# Substitutions in an antibody Fv modelled against GpW

The target was the GpW protein from Hyphomicrobiales.

Target sequence (residues cited without a prefix): MSVDWTNPCARAAALRTAYFELLSGAGEVSIRHRSGETDREVSFAASDLGRLRQEMQSAEDACLVVSGRAPIRRRGSISAGRM

Starting Fv (heavy chain H: and light chain L:, each numbered sequentially): VH: EVQLVESGGGLIQPGGSLRLSCAASGLTIGFYLMSWVRQAPGKGLEWVSVIIDESKIHYADSVKGRFTISRDNSKNTLYLQMNSLRAEDTAVYYCARIRPSLDSWGQGTLVTVSS VL: DIQMTQSPSSLSASVGDRVTITCQASQDGNTYLNWYQQKPGKAPKLLIYDISTLYTGVPSRFSGSGSGTDFTFTISSLQPEDIATYYCQQVRNYRITFGQGTRLEIK

Here is the predicted structure of the unmutated complex.
Amino acid sequence: MSVDWTNPCARAAALRTAYFELLSGAGEVSIRHRSGETDREVSFAASDLGRLRQEMQSAEDACLVVSGRAPIRRRGSISAGRM
Amino acid sequence: EVQLVESGGGLIQPGGSLRLSCAASGLTIGFYLMSWVRQAPGKGLEWVSVIIDESKIHYADSVKGRFTISRDNSKNTLYLQMNSLRAEDTAVYYCARIRPSLDSWGQGTLVTVSS
Amino acid sequence: DIQMTQSPSSLSASVGDRVTITCQASQDGNTYLNWYQQKPGKAPKLLIYDISTLYTGVPSRFSGSGSGTDFTFTISSLQPEDIATYYCQQVRNYRITFGQGTRLEIK
């Protein structure tokens, strides 16, 4: 069953599930996904946790945008204060 | 600003039921991994439950079968239904988001289970 | 499943001291250990995730290291505001597990 990779909310949900599985001790997790007519599989080994997290957070931010909410900024935000 | 506010705690007799709520602002509860964690007075942290999505939920063995985590995305609220309460369930109950780990916590609501 | 044992259970140190707390997991197989700070009467705060990565806004005097079953949390120069209880935490088999906590006080 493949995930619609063009839908950021579906992508975020799949990545979140994979993230918790890696945190839980899985050696590798895989997601089947599609973009248009292209069907692919992405795999994350335990050593890929950081990359998986970044992709998950990016997808979550994109889901917020398409749902009418601004993405959460993690760095590079400019404070309203001086200095 | 992310805020999580727990409510619904109180004093209840053993065997009773109680439903905790966690109202969120500054985050959309349905978009994240969410968890309940409890802390008995003077004791350490004990995980209770996690919801990954509505079909992927896990519980600590001590509460499985008695507690149910859920959420209502239209109210942006996470719930913990607690049934068959026991004295050992006495604790402050926190809700928290996992991103990257338990990064946002509420201030907690106290549940006291006593005869 | 996984049991997390912190050492010491409590500790007193002076301002400016280097403080070290250890966390030992009962099983190897998950290398992603996190650390939390909890001040009296407050909710915990995430300090470090994935063994050594500082969470946003956490001062650089905090650090983490370790591998396998043995993990270390360090405060390089203790400050008065670091009075708290510190917890390690891991996930295994879909269960989130905390250490027993280490209470840190100033001499």

Binding was never measured; all structures and effects described here were computed by a structure prediction model.

## H:p.Leu33Val, H:p.Val50Ala and H:p.Asp53Glu

The predicted effect of these three substitutions was negative relative to the starting design, which remained the reference. H:Val33 still lay against target Arg16, and H:Glu53 stayed marginal, but H:Ala50 no longer reached target Phe20, and H:Ile52 lost its packing on Thr17. Shortening two hydrophobic side chains probably loosened the fit against this helix.

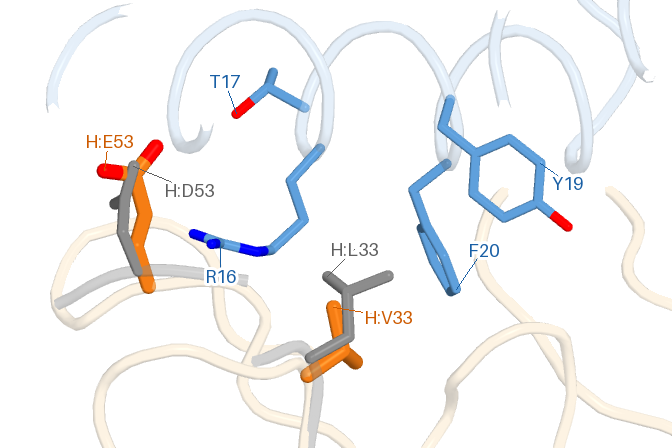
H:p.Leu33Val and H:p.Asp53Glu beside target Arg16, Thr17, Tyr19 and Phe20, with old side chains gray, new ones orange and target residues blue. These views use one predicted model apiece and draw its polar contacts as dashes; only those that persist from model to model count as bonds in the text.

## H:p.Pro100Lys, L:p.Thr31Lys and L:p.Tyr94Lys

With these three lysines, predicted affinity fell. H:Pro100 had rested on target Arg53 and made a backbone hydrogen bond to Tyr19, whereas H:Lys100 only grazed both. L:Lys94 retained Phe20 and gained a salt bridge to Glu21, and L:Lys31 made no lasting contact. Losing the proline seemed the likeliest cost.

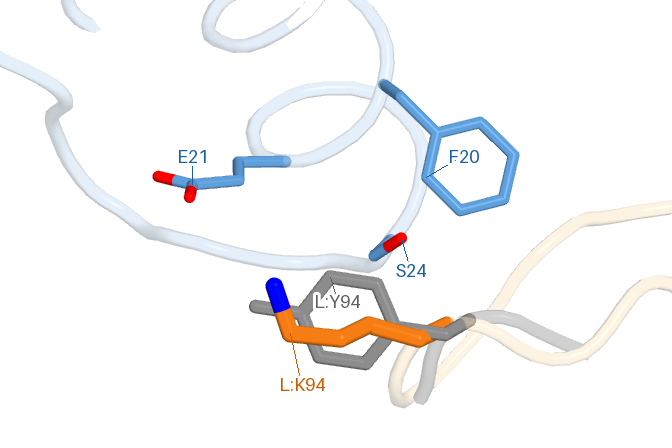
L:p.Tyr94Lys beside target Phe20, Glu21 and Ser24.

## L:p.Arg92Met and L:p.Tyr94Thr

This pair was predicted to be deleterious. L:Thr94 preserved the backbone hydrogen bond to target Ser24 but lost the tyrosine's packing against Phe20, Glu21 and Ser24, while L:Met92 remained peripheral. Threonine may have been too short to cover this helical surface.

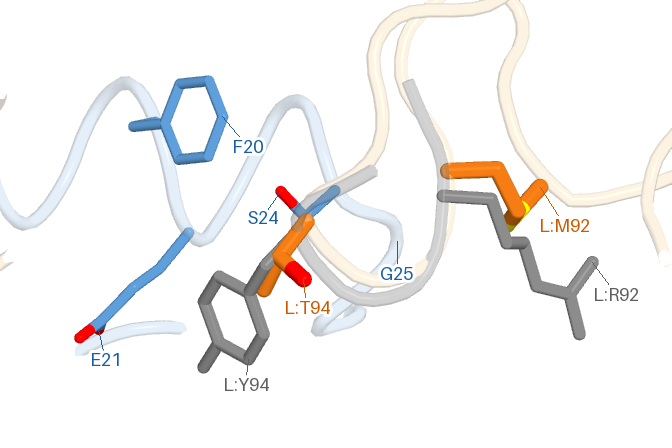
L:p.Tyr94Thr and L:p.Arg92Met with target Phe20, Glu21, Ser24 and Gly25.

## H:p.Tyr32Met and L:p.Ile96Lys

The modelled interface deteriorated sharply with this pair, and the Fv could not be placed reliably. In the reference, H:Tyr32 had contacted target Glu60, and L:Ile96 had lain against Phe20. Burying a charge beside that aromatic ring was a plausible cause, although unconfirmed.

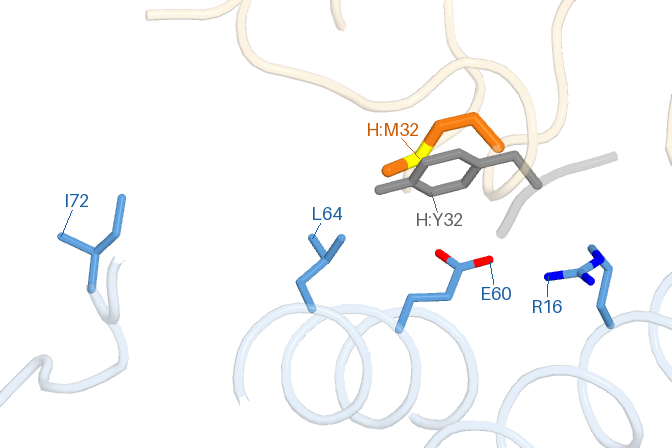
H:p.Tyr32Met near target Arg16, Glu60 and Leu64.

## H:p.Phe31Leu and L:p.Arg95Lys

Predicted affinity rose, and this variant became the reference. In CDR-H1, H:Leu31 kept the backbone hydrogen bond to target Arg16 and the packing on Cys63 and Leu64, while exchanging Ser67 for Glu60. Neither residue at L:95 engaged the target consistently. A better fit of leucine against the helix was therefore plausible, but the substitutions were not tested separately.

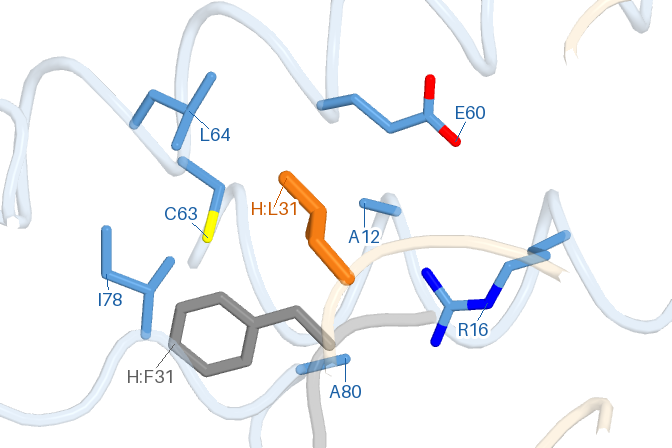
H:p.Phe31Leu among target Arg16, Glu60, Cys63 and Leu64.

## H:p.Tyr32Asn, H:p.Ile52Val and L:p.Tyr32Phe

Together these had a positive predicted effect, and all three were carried forward. L:Phe32 gave up the tyrosine's hydrogen bond to the target Ala46 backbone but added Leu22 and Leu23 to its contacts with Ala46 and Leu49, an apolar patch apparently suited to a ring without a hydroxyl.

H:Val52 retained Thr17 and Phe20 and gained packing and a backbone hydrogen bond with Arg16. These gains seemed to outweigh the losses: H:Asn32 scarcely reached Glu60, and H:Arg99 parted from Gln57 and Asp61.

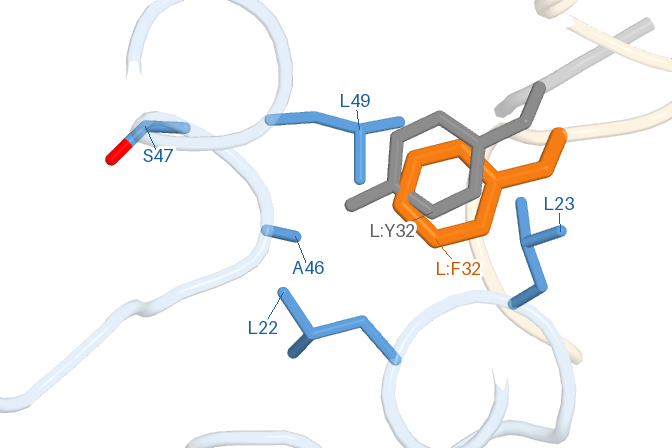
L:p.Tyr32Phe with target Leu22, Leu23, Ala46 and Leu49.

## H:p.Leu27His, H:p.Leu33Asp and H:p.Lys56Tyr

This combination was predicted to be strongly deleterious and yielded no trustworthy binding geometry. H:Leu33 had nestled against target Arg16, Tyr19 and Phe20, H:Lys56 had touched Thr17, and H:Leu27 had lacked stable contacts. A carboxylate in the largely apolar site of H:Leu33 would be costly to desolvate, making it the leading suspect.

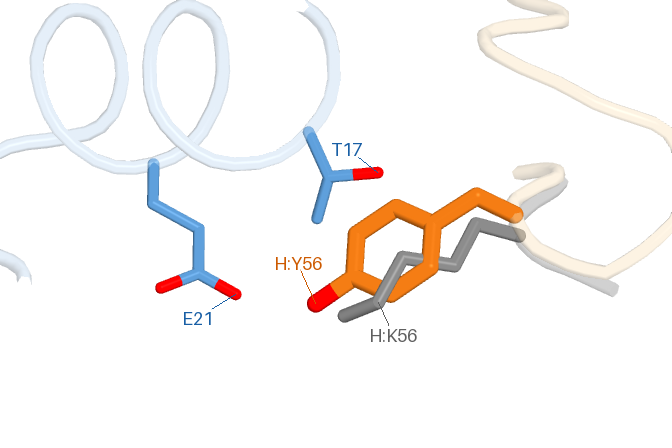
H:p.Lys56Tyr near target Thr17 and Glu21, with the variant superimposed on the reference pose.

## H:p.Arg99Thr and L:p.Tyr94Trp

Predicted affinity fell steeply with these two substitutions. The Fv shifted, H:Thr99 lay against target Arg16 in place of the arginine's salt bridge to Glu60, and H:Leu31 lost Glu60 and Leu64. L:Trp94 preserved the tyrosine's packing but not its backbone hydrogen bond to Ser24, perhaps because the larger ring displaced the loop.

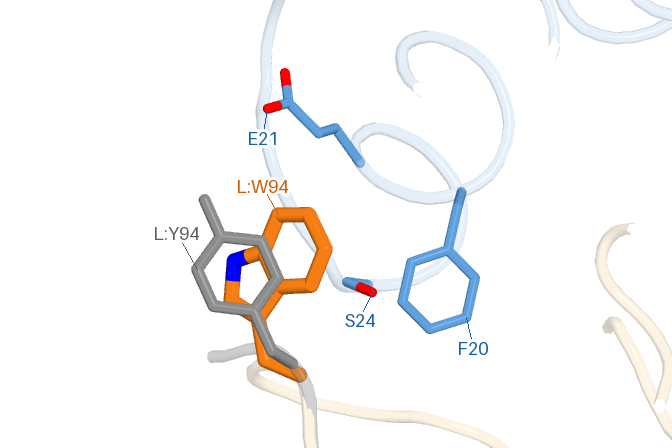
L:p.Tyr94Trp against target Phe20, Glu21 and Ser24.

## H:p.Leu31Trp, L:p.Val91Glu and L:p.Asn93Tyr

The predicted effect was strongly negative, and no dependable complex emerged. L:Val91 had sat against target Phe20, Leu23 and Ser24, a poor setting for a charge. Tryptophan may also have crowded the site of H:Leu31 by Cys63 and Leu64, or tyrosine disturbed the backbone hydrogen bond between L:Asn93 and Ser24.

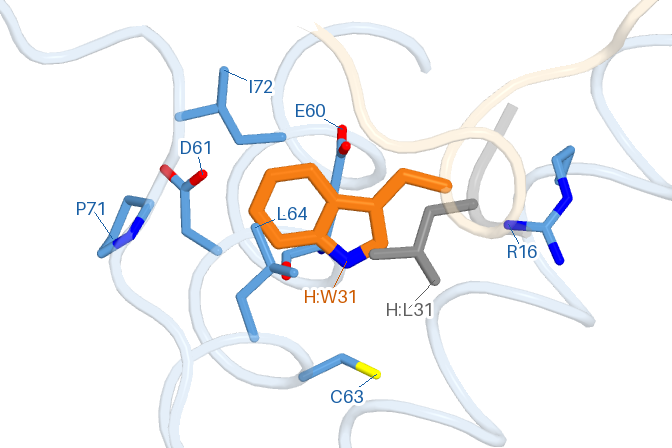
H:p.Leu31Trp near target Arg16, Glu60, Cys63 and Leu64, with the variant overlaid on the reference pose.

## H:p.Leu27Tyr and H:p.Leu33Ala

With this pair, the modelled interface deteriorated markedly. Whereas H:Leu33 had covered target Arg16, Tyr19 and Phe20, alanine merely brushed Arg16, and neighbouring residues lost contacts with Thr17, Glu60 and Leu64. Position H:27 remained disengaged, so the missing bulk at H:33 was the more likely explanation.

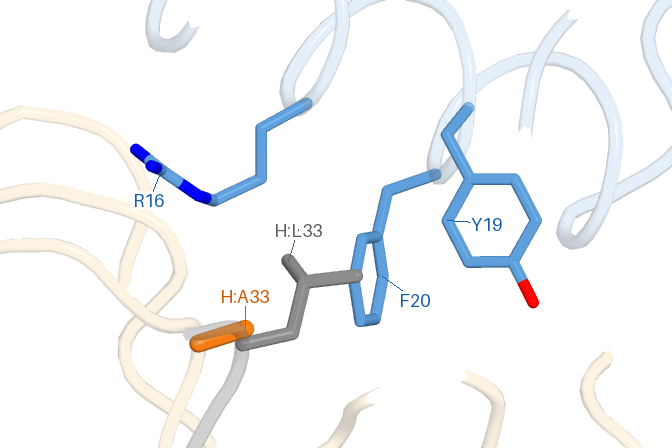
H:p.Leu33Ala facing target Arg16, Tyr19 and Phe20.

## H:p.Leu27Phe, H:p.Leu31Ile and L:p.Asn93Asp

These substitutions lowered predicted affinity. H:Ile31 lacked the leucine's contact with target Cys63, H:Leu33 lost Tyr19, and H:Val52 lost its hydrogen bond to Arg16. L:Asp93 maintained the backbone bond to Ser24, and H:Phe27 only skimmed Ile72. The β-branched isoleucine may have altered how the heavy-chain loops were seated.

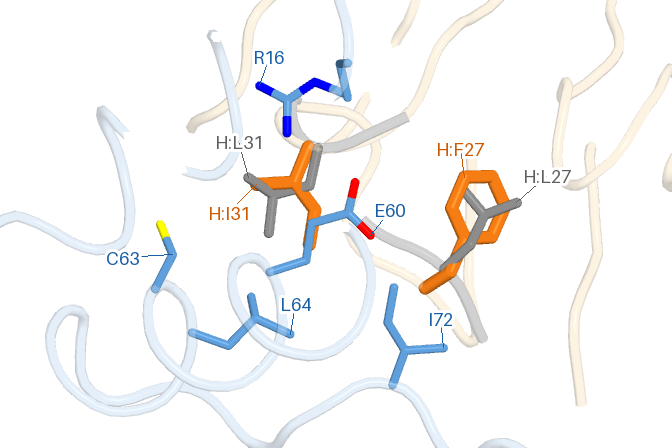
H:p.Leu31Ile and H:p.Leu27Phe with target Arg16, Cys63, Leu64 and Ile72.

## H:p.Gly26Ser, H:p.Leu33Phe and L:p.Tyr94Leu

A strongly deleterious effect was predicted, with the orientation of the Fv left uncertain. H:Gly26 had been peripheral, but both H:Leu33 and L:Tyr94 had bordered target Phe20. A rigid ring at H:33 may have overfilled the space, although the other substitutions could also have contributed.

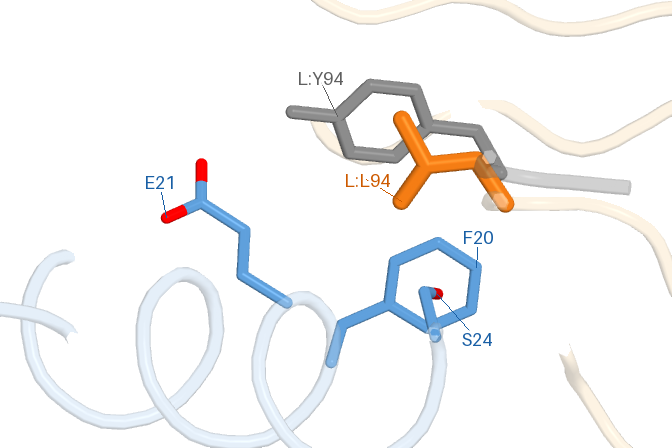
L:p.Tyr94Leu near target Phe20, Glu21 and Ser24.

## H:p.Lys56His, H:p.Arg99Thr and L:p.Val91Thr

This variant was predicted to be roughly neutral and was not adopted. H:His56 still met target Thr17, and L:Thr91, similar in shape to valine, retained Phe20, Leu23 and Ser24. H:Thr99 lost the Glu60 salt bridge, while L:Tyr94 gained a hydrogen bond to Glu21. The bridge thus appeared dispensable, casting suspicion on L:Trp94 in the earlier variant containing H:Thr99.

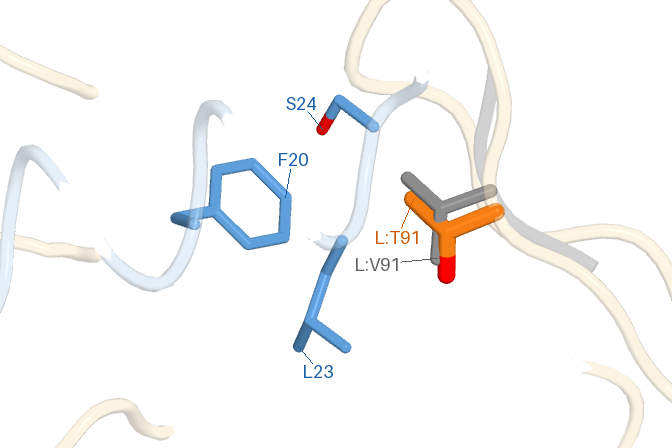
L:p.Val91Thr against target Phe20, Leu23 and Ser24.

## H:p.Asp53Thr, H:p.Arg99Phe and L:p.Tyr94Lys

The modelled interface improved, and all three substitutions entered the reference. In CDR-H3, H:Phe99 replaced the salt bridge to target Glu60 with packing on Arg53, Met56 and Gln57, whose aliphatic portions could accommodate a ring. H:Thr53 made only glancing contacts.

L:Lys94 kept Phe20 and the backbone bond to Ser24, and H:His58 also reached Phe20. Since that lysine had previously appeared in an unfavourable variant, the new aromatic packing seemed the more likely source of the gain, though it was never isolated.

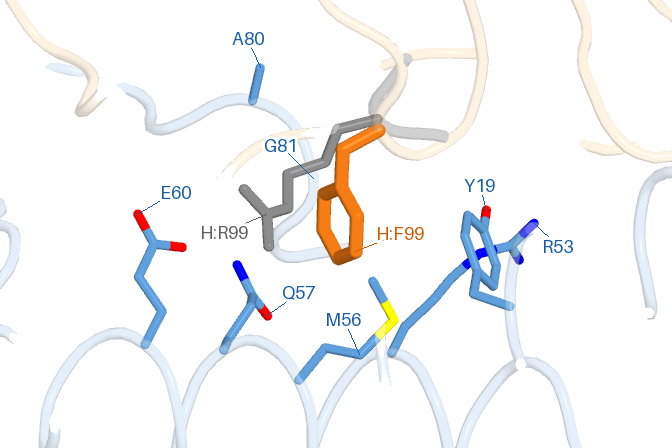
H:p.Arg99Phe among target Tyr19, Arg53, Met56, Gln57 and Glu60.

## H:p.Gly30Asp, H:p.Asn32Asp and L:p.Lys94Arg

Predicted affinity was essentially unchanged, and the reference stood. New salt bridges joined H:Asp30 to target Arg69 and L:Arg94 to Glu21, but H:Asp32 lay close to the likewise negative Glu60. Attraction and repulsion may have cancelled, or the bridges may simply have added little.

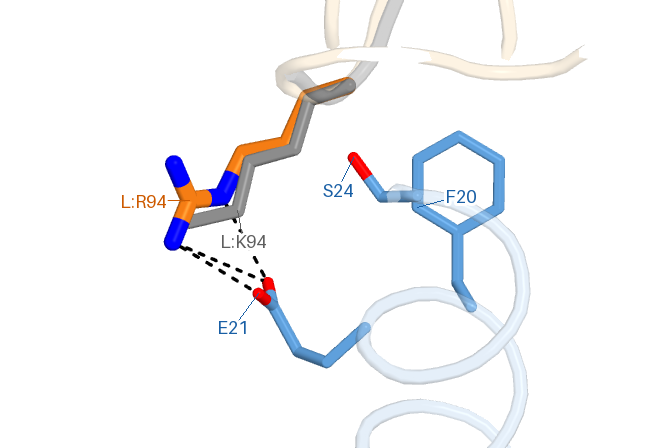
L:p.Lys94Arg beside target Phe20, Glu21 and Ser24.

## H:p.Asp103Gln, L:p.Tyr55His and L:p.Val91Leu

Here the predicted effect was negative. The Fv adopted a different orientation, in which L:Leu91 contacted target Phe20 and Leu23 but no longer Ser24. H:Gln103 made no persistent contact, and L:His55 hardly reached Arg75. Leucine may have been too large for a site that accommodated valine and threonine.

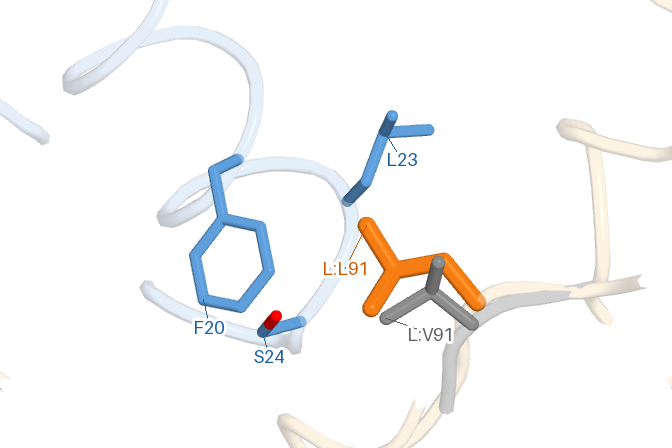
L:p.Val91Leu with target Phe20, Leu23 and Ser24, the reference Fv being superimposed on the new pose.

## H:p.Gly30Thr, H:p.Ile98Arg and L:p.Tyr55Leu

The modelled interface deteriorated with this combination. None of these positions had substantial target contacts before or after, yet the Fv moved, and H:Leu31 lost its hydrogen bond to target Arg16 and its packing on Glu60. Contacts at the substituted sites did not explain the shift.

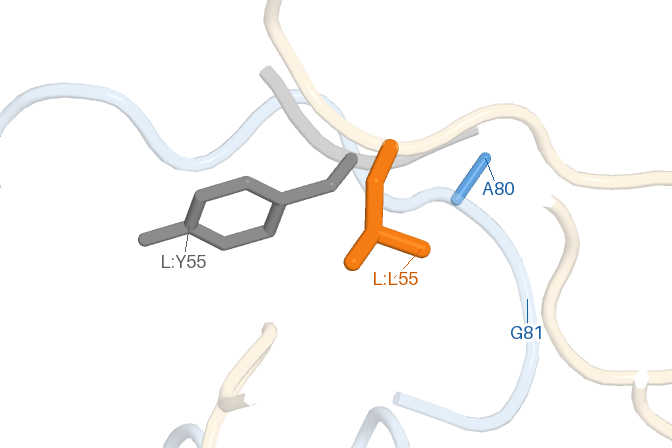
L:p.Tyr55Leu near target Ala80 and Gly81.

## The resulting design and the preferences of GpW

The best design combined H:p.Phe31Leu, H:p.Tyr32Asn, H:p.Ile52Val, H:p.Asp53Thr, H:p.Arg99Phe, L:p.Tyr32Phe, L:p.Tyr94Lys and L:p.Arg95Lys. Its interface was modelled with confidence and was predicted to be far better than that of the starting Fv.

Final sequences: VH: EVQLVESGGGLIQPGGSLRLSCAASGLTIGLNLMSWVRQAPGKGLEWVSVIVTESKIHYADSVKGRFTISRDNSKNTLYLQMNSLRAEDTAVYYCARIFPSLDSWGQGTLVTVSS VL: DIQMTQSPSSLSASVGDRVTITCQASQDGNTFLNWYQQKPGKAPKLLIYDISTLYTGVPSRFSGSGSGTDFTFTISSLQPEDIATYYCQQVRNKKITFGQGTRLEIK

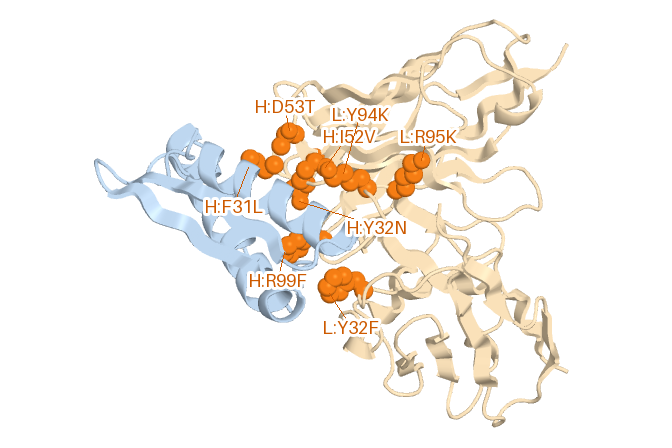
The whole final complex, with the target pale blue, the Fv pale orange and side chains differing from the start as orange spheres.

The predictions favoured a close, largely apolar enclosure of target Phe20, with leucine at H:33, valine at H:50 and H:52, isoleucine at L:96 and a valine-sized residue at L:91. Tyrosine, lysine or arginine could serve at L:94. Around this centre, they favoured H:Leu31 against Cys63 and Leu64, L:Phe32 against Leu22, Leu23 and Leu49, and H:Phe99 against Arg53, Met56 and Gln57. Polar anchoring came from backbone hydrogen bonds (H:Leu31 and H:Val52 to Arg16, H:Pro100 to Tyr19, L:Asn93 and L:Lys94 to Ser24) and the salt bridge from L:Asp50 to Arg53.

Because substitutions always came in groups, these individual preferences remained inferences. Extra peripheral salt bridges brought no evident predicted gain, and the predictions disfavoured variants that resized H:Leu33, replaced H:Pro100, enlarged L:Val91, put threonine, leucine or tryptophan at L:94, or introduced a charge at H:33, L:91 or L:96.